Designing a nanobody against a willow leucine-rich repeat protein

The binder covers a short helix on the target, along with neighbouring loops and strand residues, where aromatic and aliphatic side chains mix with polar ones. The target is a leucine-rich repeat-containing N-terminal plant-type domain-containing protein from Salix (willow), possibly just one domain of it.

Target sequence: MCSRVSDNNLNGTVPEFIGRWTQLQKLGLCATGLQGPIPRAIFLLENLTDLRISDTPGPEFPLPKVPNKMKYLVLRNINLNGTIPKEAWNVETTLDLTFNKLVGGLPSNKIRRKFTFLSGNLLTGTVAESFIQSNQYL

Starting nanobody (VHH, 118 residues): QVKLEESGGGLVQAGGSLRLSCAASGRTFSILKMGWFRQTPGKERELVAAITISDGSTHYADSVKGRFTISRDNAKSTVYLQMNSLKPEDTAVYYCAAILLNSLREYWGPGTQVTVSS

Structure prediction before any mutation:
């Protein structure tokens, strides 16, 4: 799933320079050996359609507003807190927010997305039937 | 392990043209994207144009669209910036850059001065 970084010699923090490349459409930072904080500029990359960050220790932070073009958003085990912003529910194909510290409930609206993974969080409340019926894999 | 060298900068009158070249050497097969940034004193480098090496897709800053064209010659591992209809506000040091996202590395050339006089 996450294959953009193959060099196991990476150390230090997630680099800020990534935010300079504003044309980026895909970014994967999985099991890199790097630490947070994750630069907020990454979430300002308006052309992103595929963002995958996993297993990055660092300070807790709320999930920022998700870019409008996002198709694949995988933010696994990166110490997210707070509630899931409404824009994240618009991610087209894959929303994977597993193993974070997210709180709050699930939306009552239908979501036409192939994969939604939310396990390993602090979510609460009733799961609406419309939400269950609209997901192909939950 | 990637080295970038710019050429083609200089002094030109407003309305004129210049062509910058950026030759890449070393482990160039791992370069994912190349681009041109520019910097004026007291400001951060800004992206001017970028090209994806594998498919040639391009991106331009709004300030240069229609005037600048980025292109590549993969056989020579070289990227070009054709700058037409130059304006005094295009005056800057132009830097070539390359990014290898699979290893999170960014390489820069030493920069070339472009000066547009009125």
């Amino acid at each position: 799933m996450c294959s953009r970084v193959s060099d196991n010699n990476l150390n230090g923090t997630v680099p800020e320079f990534i935010g300079r490349w504003t044309q980026l459409q895909k970014l994967g930072l999985c099991a890199t050996g790097l630490q947070g904080p994750i630069p907020r500029a990454i979430f300002l990359l308006e052309n992103l359609t595929d963002l995958r960050i996993s297993d990055t220790p660092g300070p807790e932070f709320p999930l920022p507003k998700v870019p409008n073009k996002m198709k694949y958003l995988v933010l696994r085990n990166i110490n997210l807190n707070g509630t899931i912003p409404k824009e994240a529910w618009n991610v087209e194909t894959t929303l994977d927010l597993t193993f974070n510290k997210l709180v709050g409930g699930l939306p009552s609206n239908k979501i036409r997305r192939k994969f939604t993974f939310l396990s390993g969080n602090l979510l609460t409340g009733t799961v609406a039937e419309s939400f269950i019926q609209s997901n192909q894999y939950l | 392990q990637v080295k970038l060298e710019e050429s083609g900068g200089g002094l030109v009158q407003a309305g004129g043209s210049l062509r910058l070249s950026c030759a890449a050497s070393g482990r160039t097969f791992s370069i994912l994207k190349m681009g041109w940034f520019r910097q004026t004193p007291g400001k951060e480098r800004e992206l001017v144009a970028a090209i994806t090496i594998s498919d040639g897709s391009t991106h331009y800053a709004d300030s240069v669209k229609g005037r600048f064209t980025i292109s590549r010659d993969n056989a020579k591992s070289t990227v070009y910036l054709q700058m037409n209809s130059l304006k005094p506000e295009d005056t800057a040091v132009y830097y070539c850059a390359a990014i290898l996202l699979n290893s999170l590395r960014e390489y820069w050339g030493p920069g070339t001065q472009v000066t547009v006089s009125s």

Structures and binding effects alike are computed predictions, presumably sensible guesses but not measurements. Numbering runs sequentially along each chain and follows no antibody scheme.

At the start, binder Lys33, Phe37, Ala97, Ile99 and Glu106 surround target Trp21, just past the helix. Each step makes replacements in the parent, the best binder so far, mostly in the binding loops CDR1, CDR2 and CDR3.

1. Q: Is predicted binding worse or better with Lys33Ala and Asn102Ile?
A: Much worse. In the parent, CDR1 Lys33 lies against target Trp21, Gln23 and Leu24, while CDR3 Asn102 only grazes target Arg4 and Val5. The variant cannot be placed reliably on the target. Alanine may leave too little side chain for packing, though the two replacements cannot be judged separately.

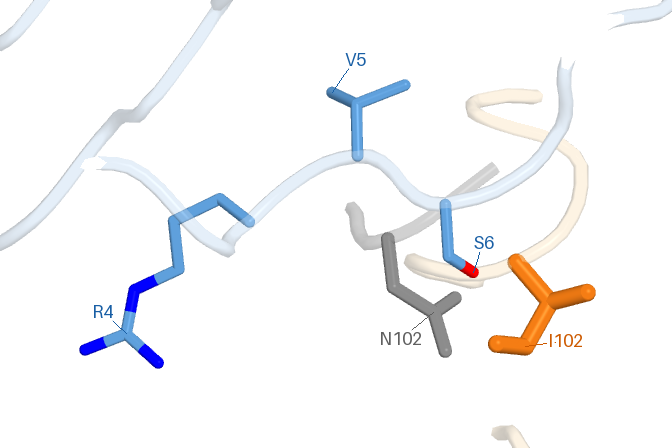
Asn102Ile near target Arg4, Val5 and Ser6, overlaid on the parent's pose, with the old side chain gray, the new one orange and target residues blue. Dashes in these pictures mark polar contacts in a single prediction; some don't hold up in repeat predictions, and the text doesn't count them.

2. Q: Are Ala97Ile, Ile99Pro and Leu101Arg, all in CDR3, expected to enhance or reduce affinity?
A: Expected to reduce it sharply. Binder Ala97 and Ile99 both meet target Trp21 in the parent, and Leu101 makes only light contact. No dependable binding arrangement emerges for the variant. Extra bulk, a constrained backbone and a new charge could each disturb the loop.

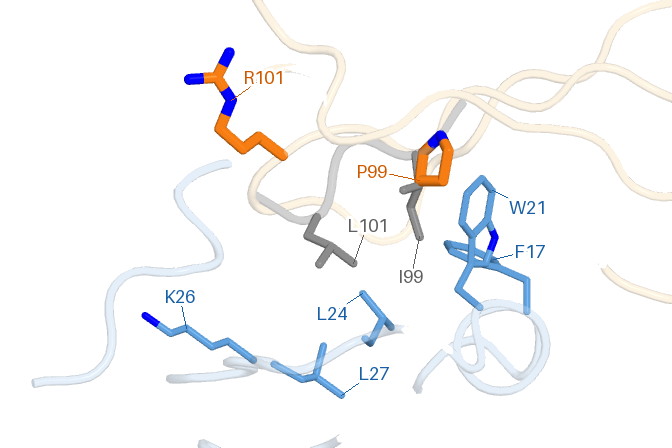
Leu101Arg and Ile99Pro on the parent's pose, near target Phe17, Trp21 and Lys26.

3. Q: How does the variant with Ile99Leu, Arg105Tyr and Glu106Asn stack up against the parent on predicted binding?
A: Far behind it. The parent's CDR3 Glu106 rests on target Phe17, forms a salt bridge with target Arg20 and hydrogen-bonds to target Trp21. The variant's placement is uncertain. Shorter, neutral asparagine cannot keep the salt bridge, a plausible cost, although the other replacements may contribute.

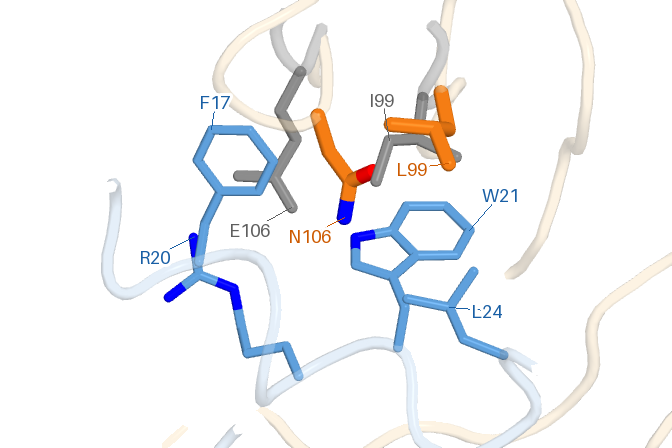
Glu106Asn and Ile99Leu on the parent's pose, near target Phe17, Arg20 and Trp21.

4. Q: Predicted gain, loss or no change from Ala98Val, Ser103Gly and Glu106Pro?
A: A large loss. Binder Ala98 and Ser103 have little target contact to give up, whereas proline at 106 removes the carboxylate that pairs with target Arg20. All three replacements could also reshape CDR3, and there is no trustworthy complex to distinguish these explanations.

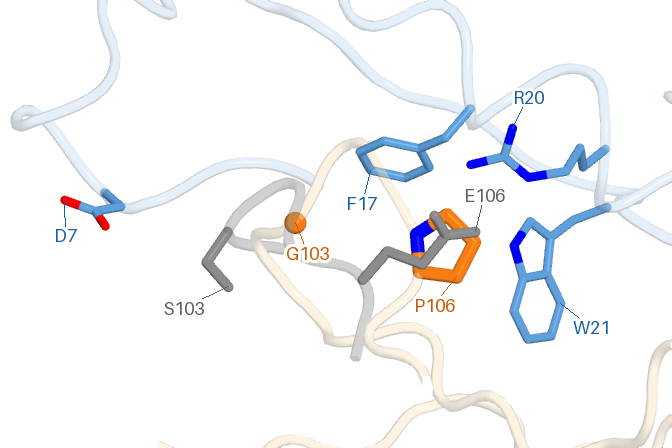
Glu106Pro and Ser103Gly on the parent's pose, near target Asp7, Arg20 and Trp21.

5. Q: How is modelled binding affected by Ser103Tyr?
A: It isn't, really. Serine at this CDR3 position brushes target Leu10, while the larger tyrosine settles against target Leu24 and Leu27. An aromatic ring suits those nonpolar neighbours, yet added contact brings no clear benefit. The starting design remains the parent.

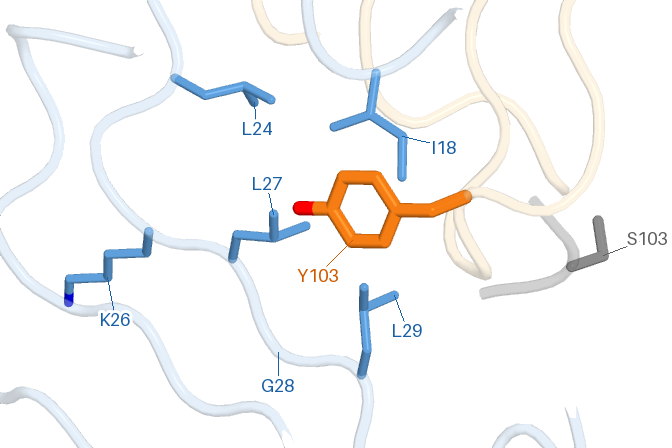
Ser103Tyr near target Leu24, Lys26 and Leu27, with the parent overlaid on the new pose.

6. Q: Is predicted binding worse or better with Ile99Leu, Leu101Ile and Ser103Tyr?
A: Better. Binder residue 99 keeps target Trp21 and trades target Phe17 for Leu24, while residue 101 loses its faint contacts. Binder Tyr103 meets target Leu24 and Leu27 and hydrogen-bonds to the backbone of target Lys26. Since Ser103Tyr alone is neutral, the altered branching at 99 or 101 probably matters, perhaps together with the tyrosine. All three are carried forward.

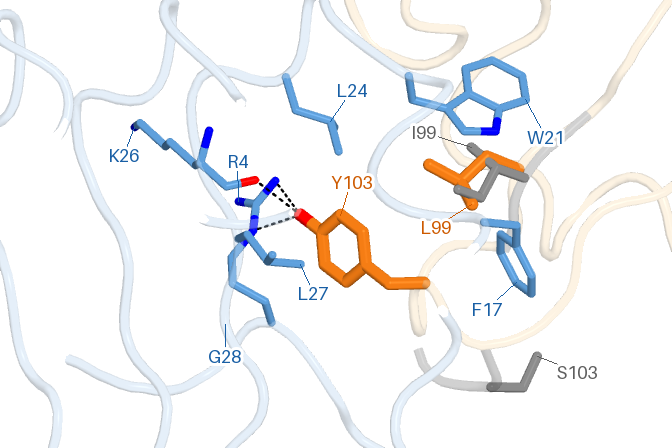
Ser103Tyr and Ile99Leu near target Trp21, Leu24 and Lys26, with the parent overlaid on the new pose.

7. Q: Are Gly35Ser and Leu99Gly expected to enhance or reduce affinity?
A: Expected to reduce it greatly. Glycine at 99 removes the side chain lying against target Trp21 and Leu24, while serine adds bulk where CDR1 Gly35 skims that same tryptophan. The variant has no reliable placement. Lost nonpolar packing, a looser loop or crowding could be responsible.

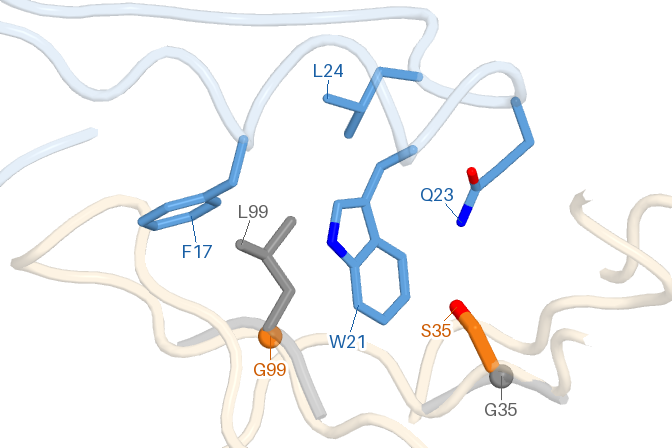
Leu99Gly and Gly35Ser on the parent's pose, near target Phe17, Trp21 and Leu24.

8. Q: How does the Asn102His variant compare with the parent on predicted binding?
A: Roughly level. Histidine, like asparagine, only grazes target Arg4 and Val5. Binder Ile101 picks up target Leu27, while binder Tyr103 loses both that contact and its hydrogen bond. These shifts may offset each other, and the parent stays.

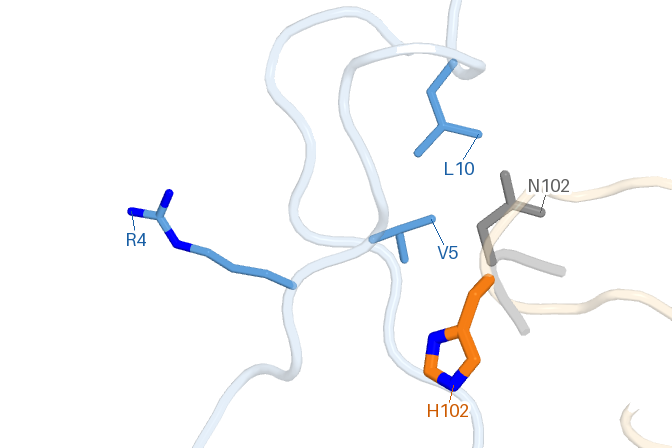
Asn102His beside target Arg4, Val5 and Leu10.

9. Q: Predicted gain, loss or no change from Leu99Ile, Asn102Leu and Tyr103Glu?
A: A loss. Binder residue 99 moves from target Leu24 back to Phe17, and residue 102 stays peripheral. Glutamate at 103 gives up the tyrosine's packing and hydrogen bond, and binder Lys33 loses target Gln23. Thinner coverage around target Leu24 may explain the result, but no single replacement can be blamed.

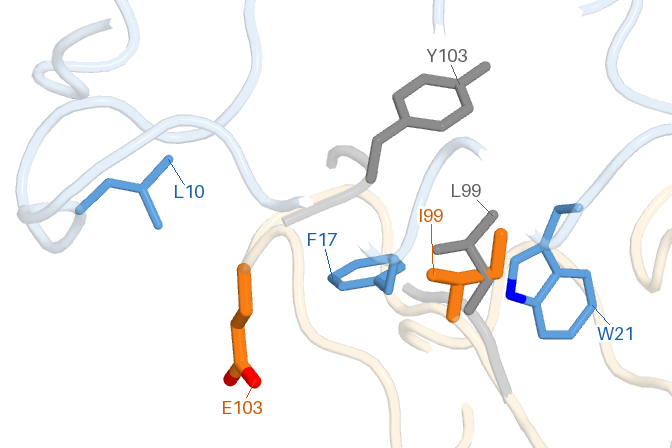
Tyr103Glu and Leu99Ile near target Leu10, Phe17 and Trp21, with the parent overlaid on the new pose.

10. Q: How is modelled binding affected by Leu32Asn and Asn102His?
A: Positively. CDR1 residue 32 has no consistent target contact before or after, and His102 only brushes target Ser3, Arg4 and Val5. Binder Leu99 loses target Leu24, and binder Tyr103 loses target Lys26 and Leu27. Comparison with step 8 points to Leu32Asn, at least alongside histidine, but the contacts do not explain the gain. Both replacements join the parent.

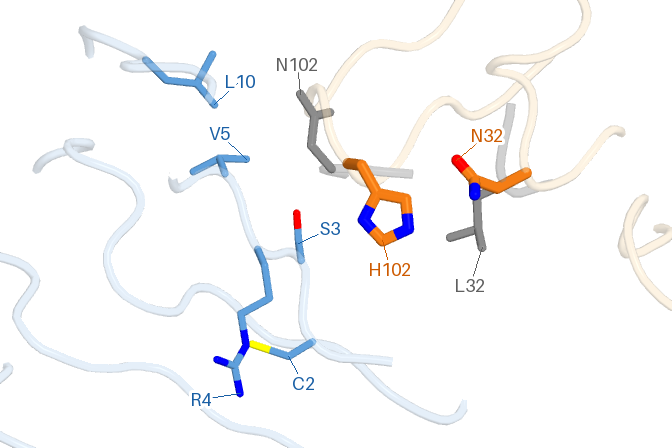
Asn102His and Leu32Asn, shown with target Ser3, Arg4 and Val5.

11. Q: Is predicted binding worse or better with Ala97Asp and Leu104Val?
A: Worse. Aspartate keeps alanine's contact with target Trp21 but puts a charge against the ring. Valine at CDR3 position 104 retains target Leu10, Pro15 and Leu29, exchanging target Ile18 for Leu34, and binder Leu99 gains target Phe17. Either burying a charge or shortening a nonpolar side chain could be costly.

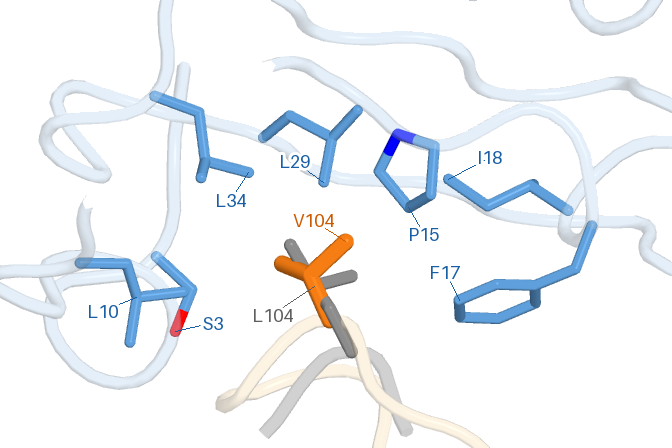
Leu104Val among target Pro15, Ile18, Leu29 and Leu34.

12. Q: Is Tyr103Leu expected to enhance or reduce affinity?
A: Expected to do neither. In this parent, Tyr103 only skims target Leu10, and leucine does the same. The ring and hydroxyl therefore seem dispensable here, though the parent keeps its tyrosine.

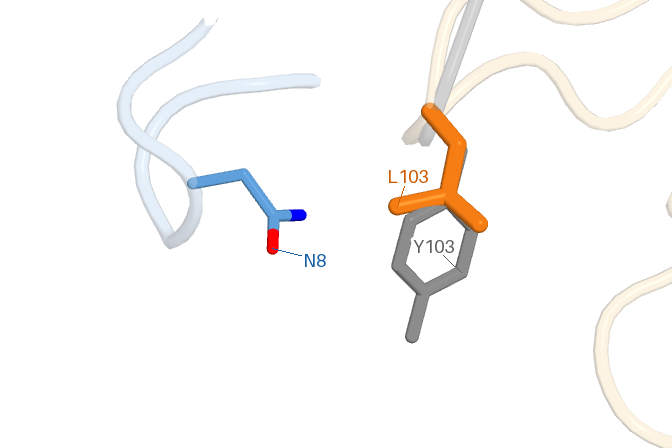
Tyr103Leu near target Asn8.

13. Q: How does the variant with Ala97Glu, Ala98Ile and Leu99Phe stack up against the parent on predicted binding?
A: Far behind it. Binder Glu97 adds a salt bridge to target Arg20, Phe99 reaches target Phe17 and Leu24 as well as Trp21, and residue 98 remains marginal. However, target Arg20 loses its packing with binder Trp108 and sits close to the like charge of binder Arg45. Repulsion or crowding may outweigh the new contacts.

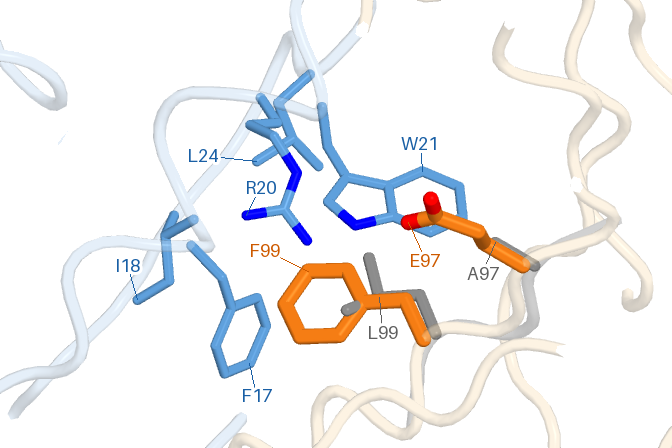
Leu99Phe and Ala97Glu beside target Phe17, Arg20 and Trp21.

14. Q: Predicted gain, loss or no change from Leu99Trp?
A: A large loss. Leucine rests on target Trp21, whereas the new tryptophan finds no lasting contact and the binder shifts position. Its double ring is probably too large for the space, however suitable its nonpolar character.

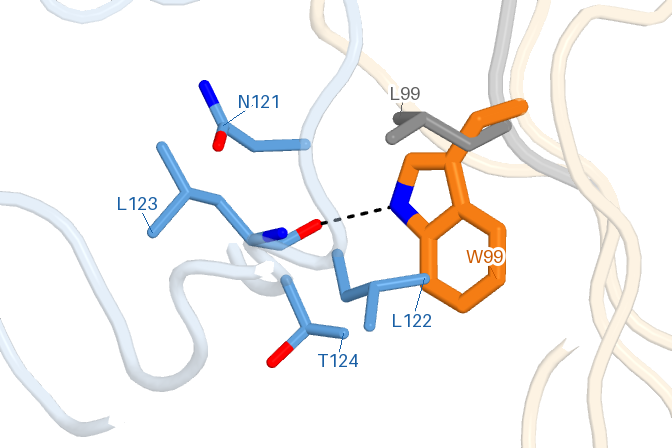
Leu99Trp with target Asn121, Leu122, Leu123 and Thr124, the parent overlaid on the new pose.

15. Q: How is modelled binding affected by His102Asp, Arg105Tyr and Glu106Asn?
A: Very negatively. The parent's His102 and Arg105 touch the target lightly, while its Glu106 engages target Phe17, Arg20 and Trp21. The variant cannot be positioned with confidence. As in steps 3 and 4, losing the glutamate is a likely cause, though other replacements accompany it each time.

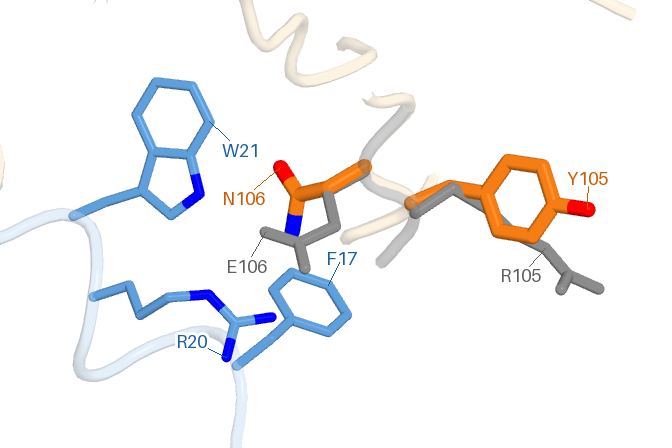
Glu106Asn and Arg105Tyr on the parent's pose, near target Phe17, Arg20 and Trp21.

16. Q: Is predicted binding worse or better with Lys33Tyr?
A: Better. In this parent, CDR1 Lys33 leans on target Leu24, and tyrosine keeps that contact while adding target Trp21. A broad, uncharged ring probably fits this nonpolar patch better than a flexible, charged chain. Tyr33 is carried forward.

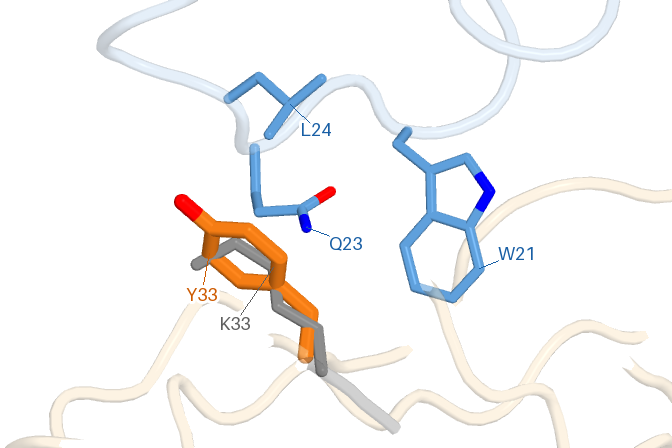
Lys33Tyr beside target Trp21, Gln23 and Leu24.

17. Q: Is Leu104Ser expected to enhance or reduce affinity?
A: Expected to reduce it greatly. Leucine nestles among target Val5, Pro15 and Leu29. With serine the binder shifts: residue 104 meets target Pro15 and Leu34 and hydrogen-bonds to the backbone of target Thr13, while binder Leu99 gains target Phe17. These contacts apparently cannot replace leucine's hydrophobic bulk.

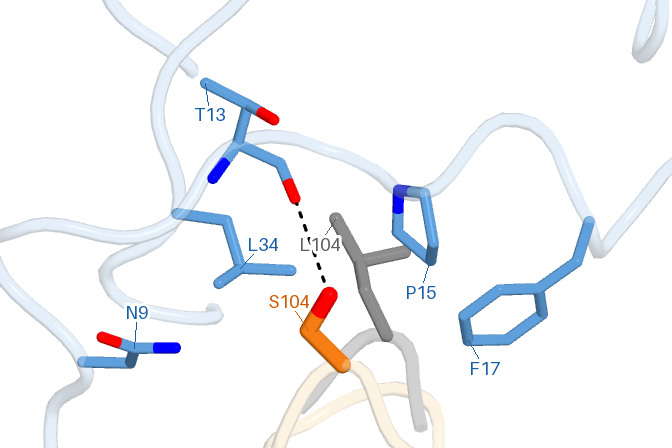
Leu104Ser near target Thr13, Pro15 and Leu34, with the parent overlaid on the new pose.

18. Q: How does the variant with Gly35Thr, Ala50Pro and Leu99Met compare with the parent on predicted binding?
A: Behind it. Binder Thr35 and Glu106 now press on target Trp21, CDR2 Pro50 keeps target Gln23, and binder Met99 trades target Leu24 for Phe17. In the binder's framework, Phe37 loses target Trp21 and Leu47 loses target Gln23. The new packing may come at the expense of a better existing fit.

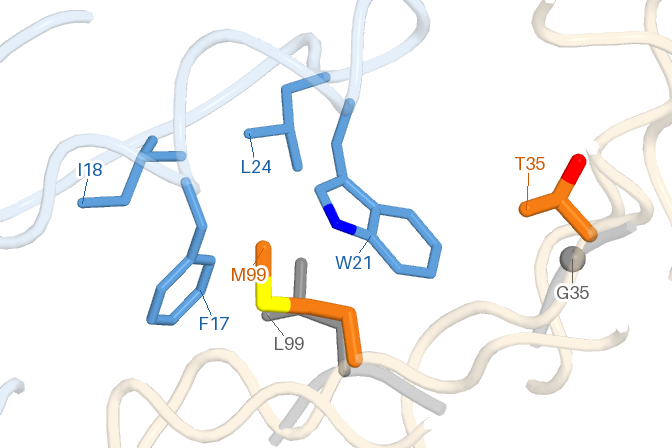
Leu99Met and Gly35Thr beside target Phe17, Trp21 and Leu24.

The best design comes from step 16 and carries Leu32Asn, Lys33Tyr, Ile99Leu, Leu101Ile, Asn102His and Ser103Tyr. It is predicted to bind far better than the start, with moderate confidence in its interface.

Final sequence: QVKLEESGGGLVQAGGSLRLSCAASGRTFSINYMGWFRQTPGKERELVAAITISDGSTHYADSVKGRFTISRDNAKSTVYLQMNSLKPEDTAVYYCAALLIHYLREYWGPGTQVTVSS

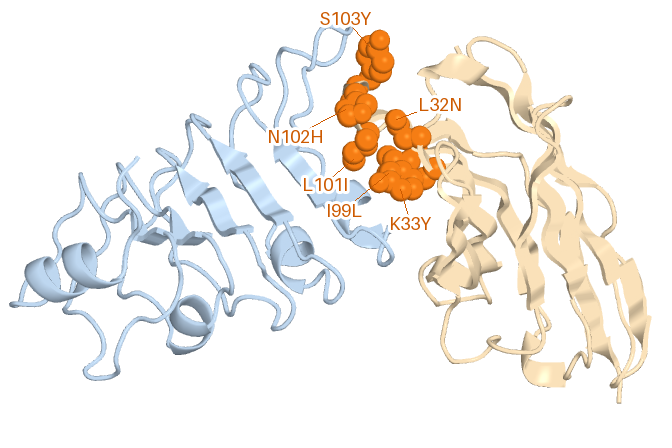
The final complex, with the target pale blue, the binder pale orange and side chains that differ from the start as orange spheres.

The predictions favor a binder that encloses target Trp21, using tyrosine at 33 and leucine at 99, alongside the retained Phe37 and small Ala97. They also favor leucine at 104 for the nonpolar patch of target Val5, Pro15 and Leu29. Glutamate at 106, pairing with target Arg20 and Trp21, appears important, although it is never replaced alone.

Around this core, binder Leu47, Ala50 and His59 cover target Gln23, binder Ile101 meets target Ser3 and Leu27, and binder Arg105 forms a salt bridge with target Asp7. Positions 102 and 103 tolerate some variety, and asparagine is favored over leucine at 32 for reasons the contacts do not reveal.

The predictions argue against tryptophan at 99 and serine at 104. With less certainty, because the evidence comes from combined replacements, they also discourage removing Glu106, shrinking residue 33, putting glycine or proline at 99, and adding bulk or charge at 35 and 97.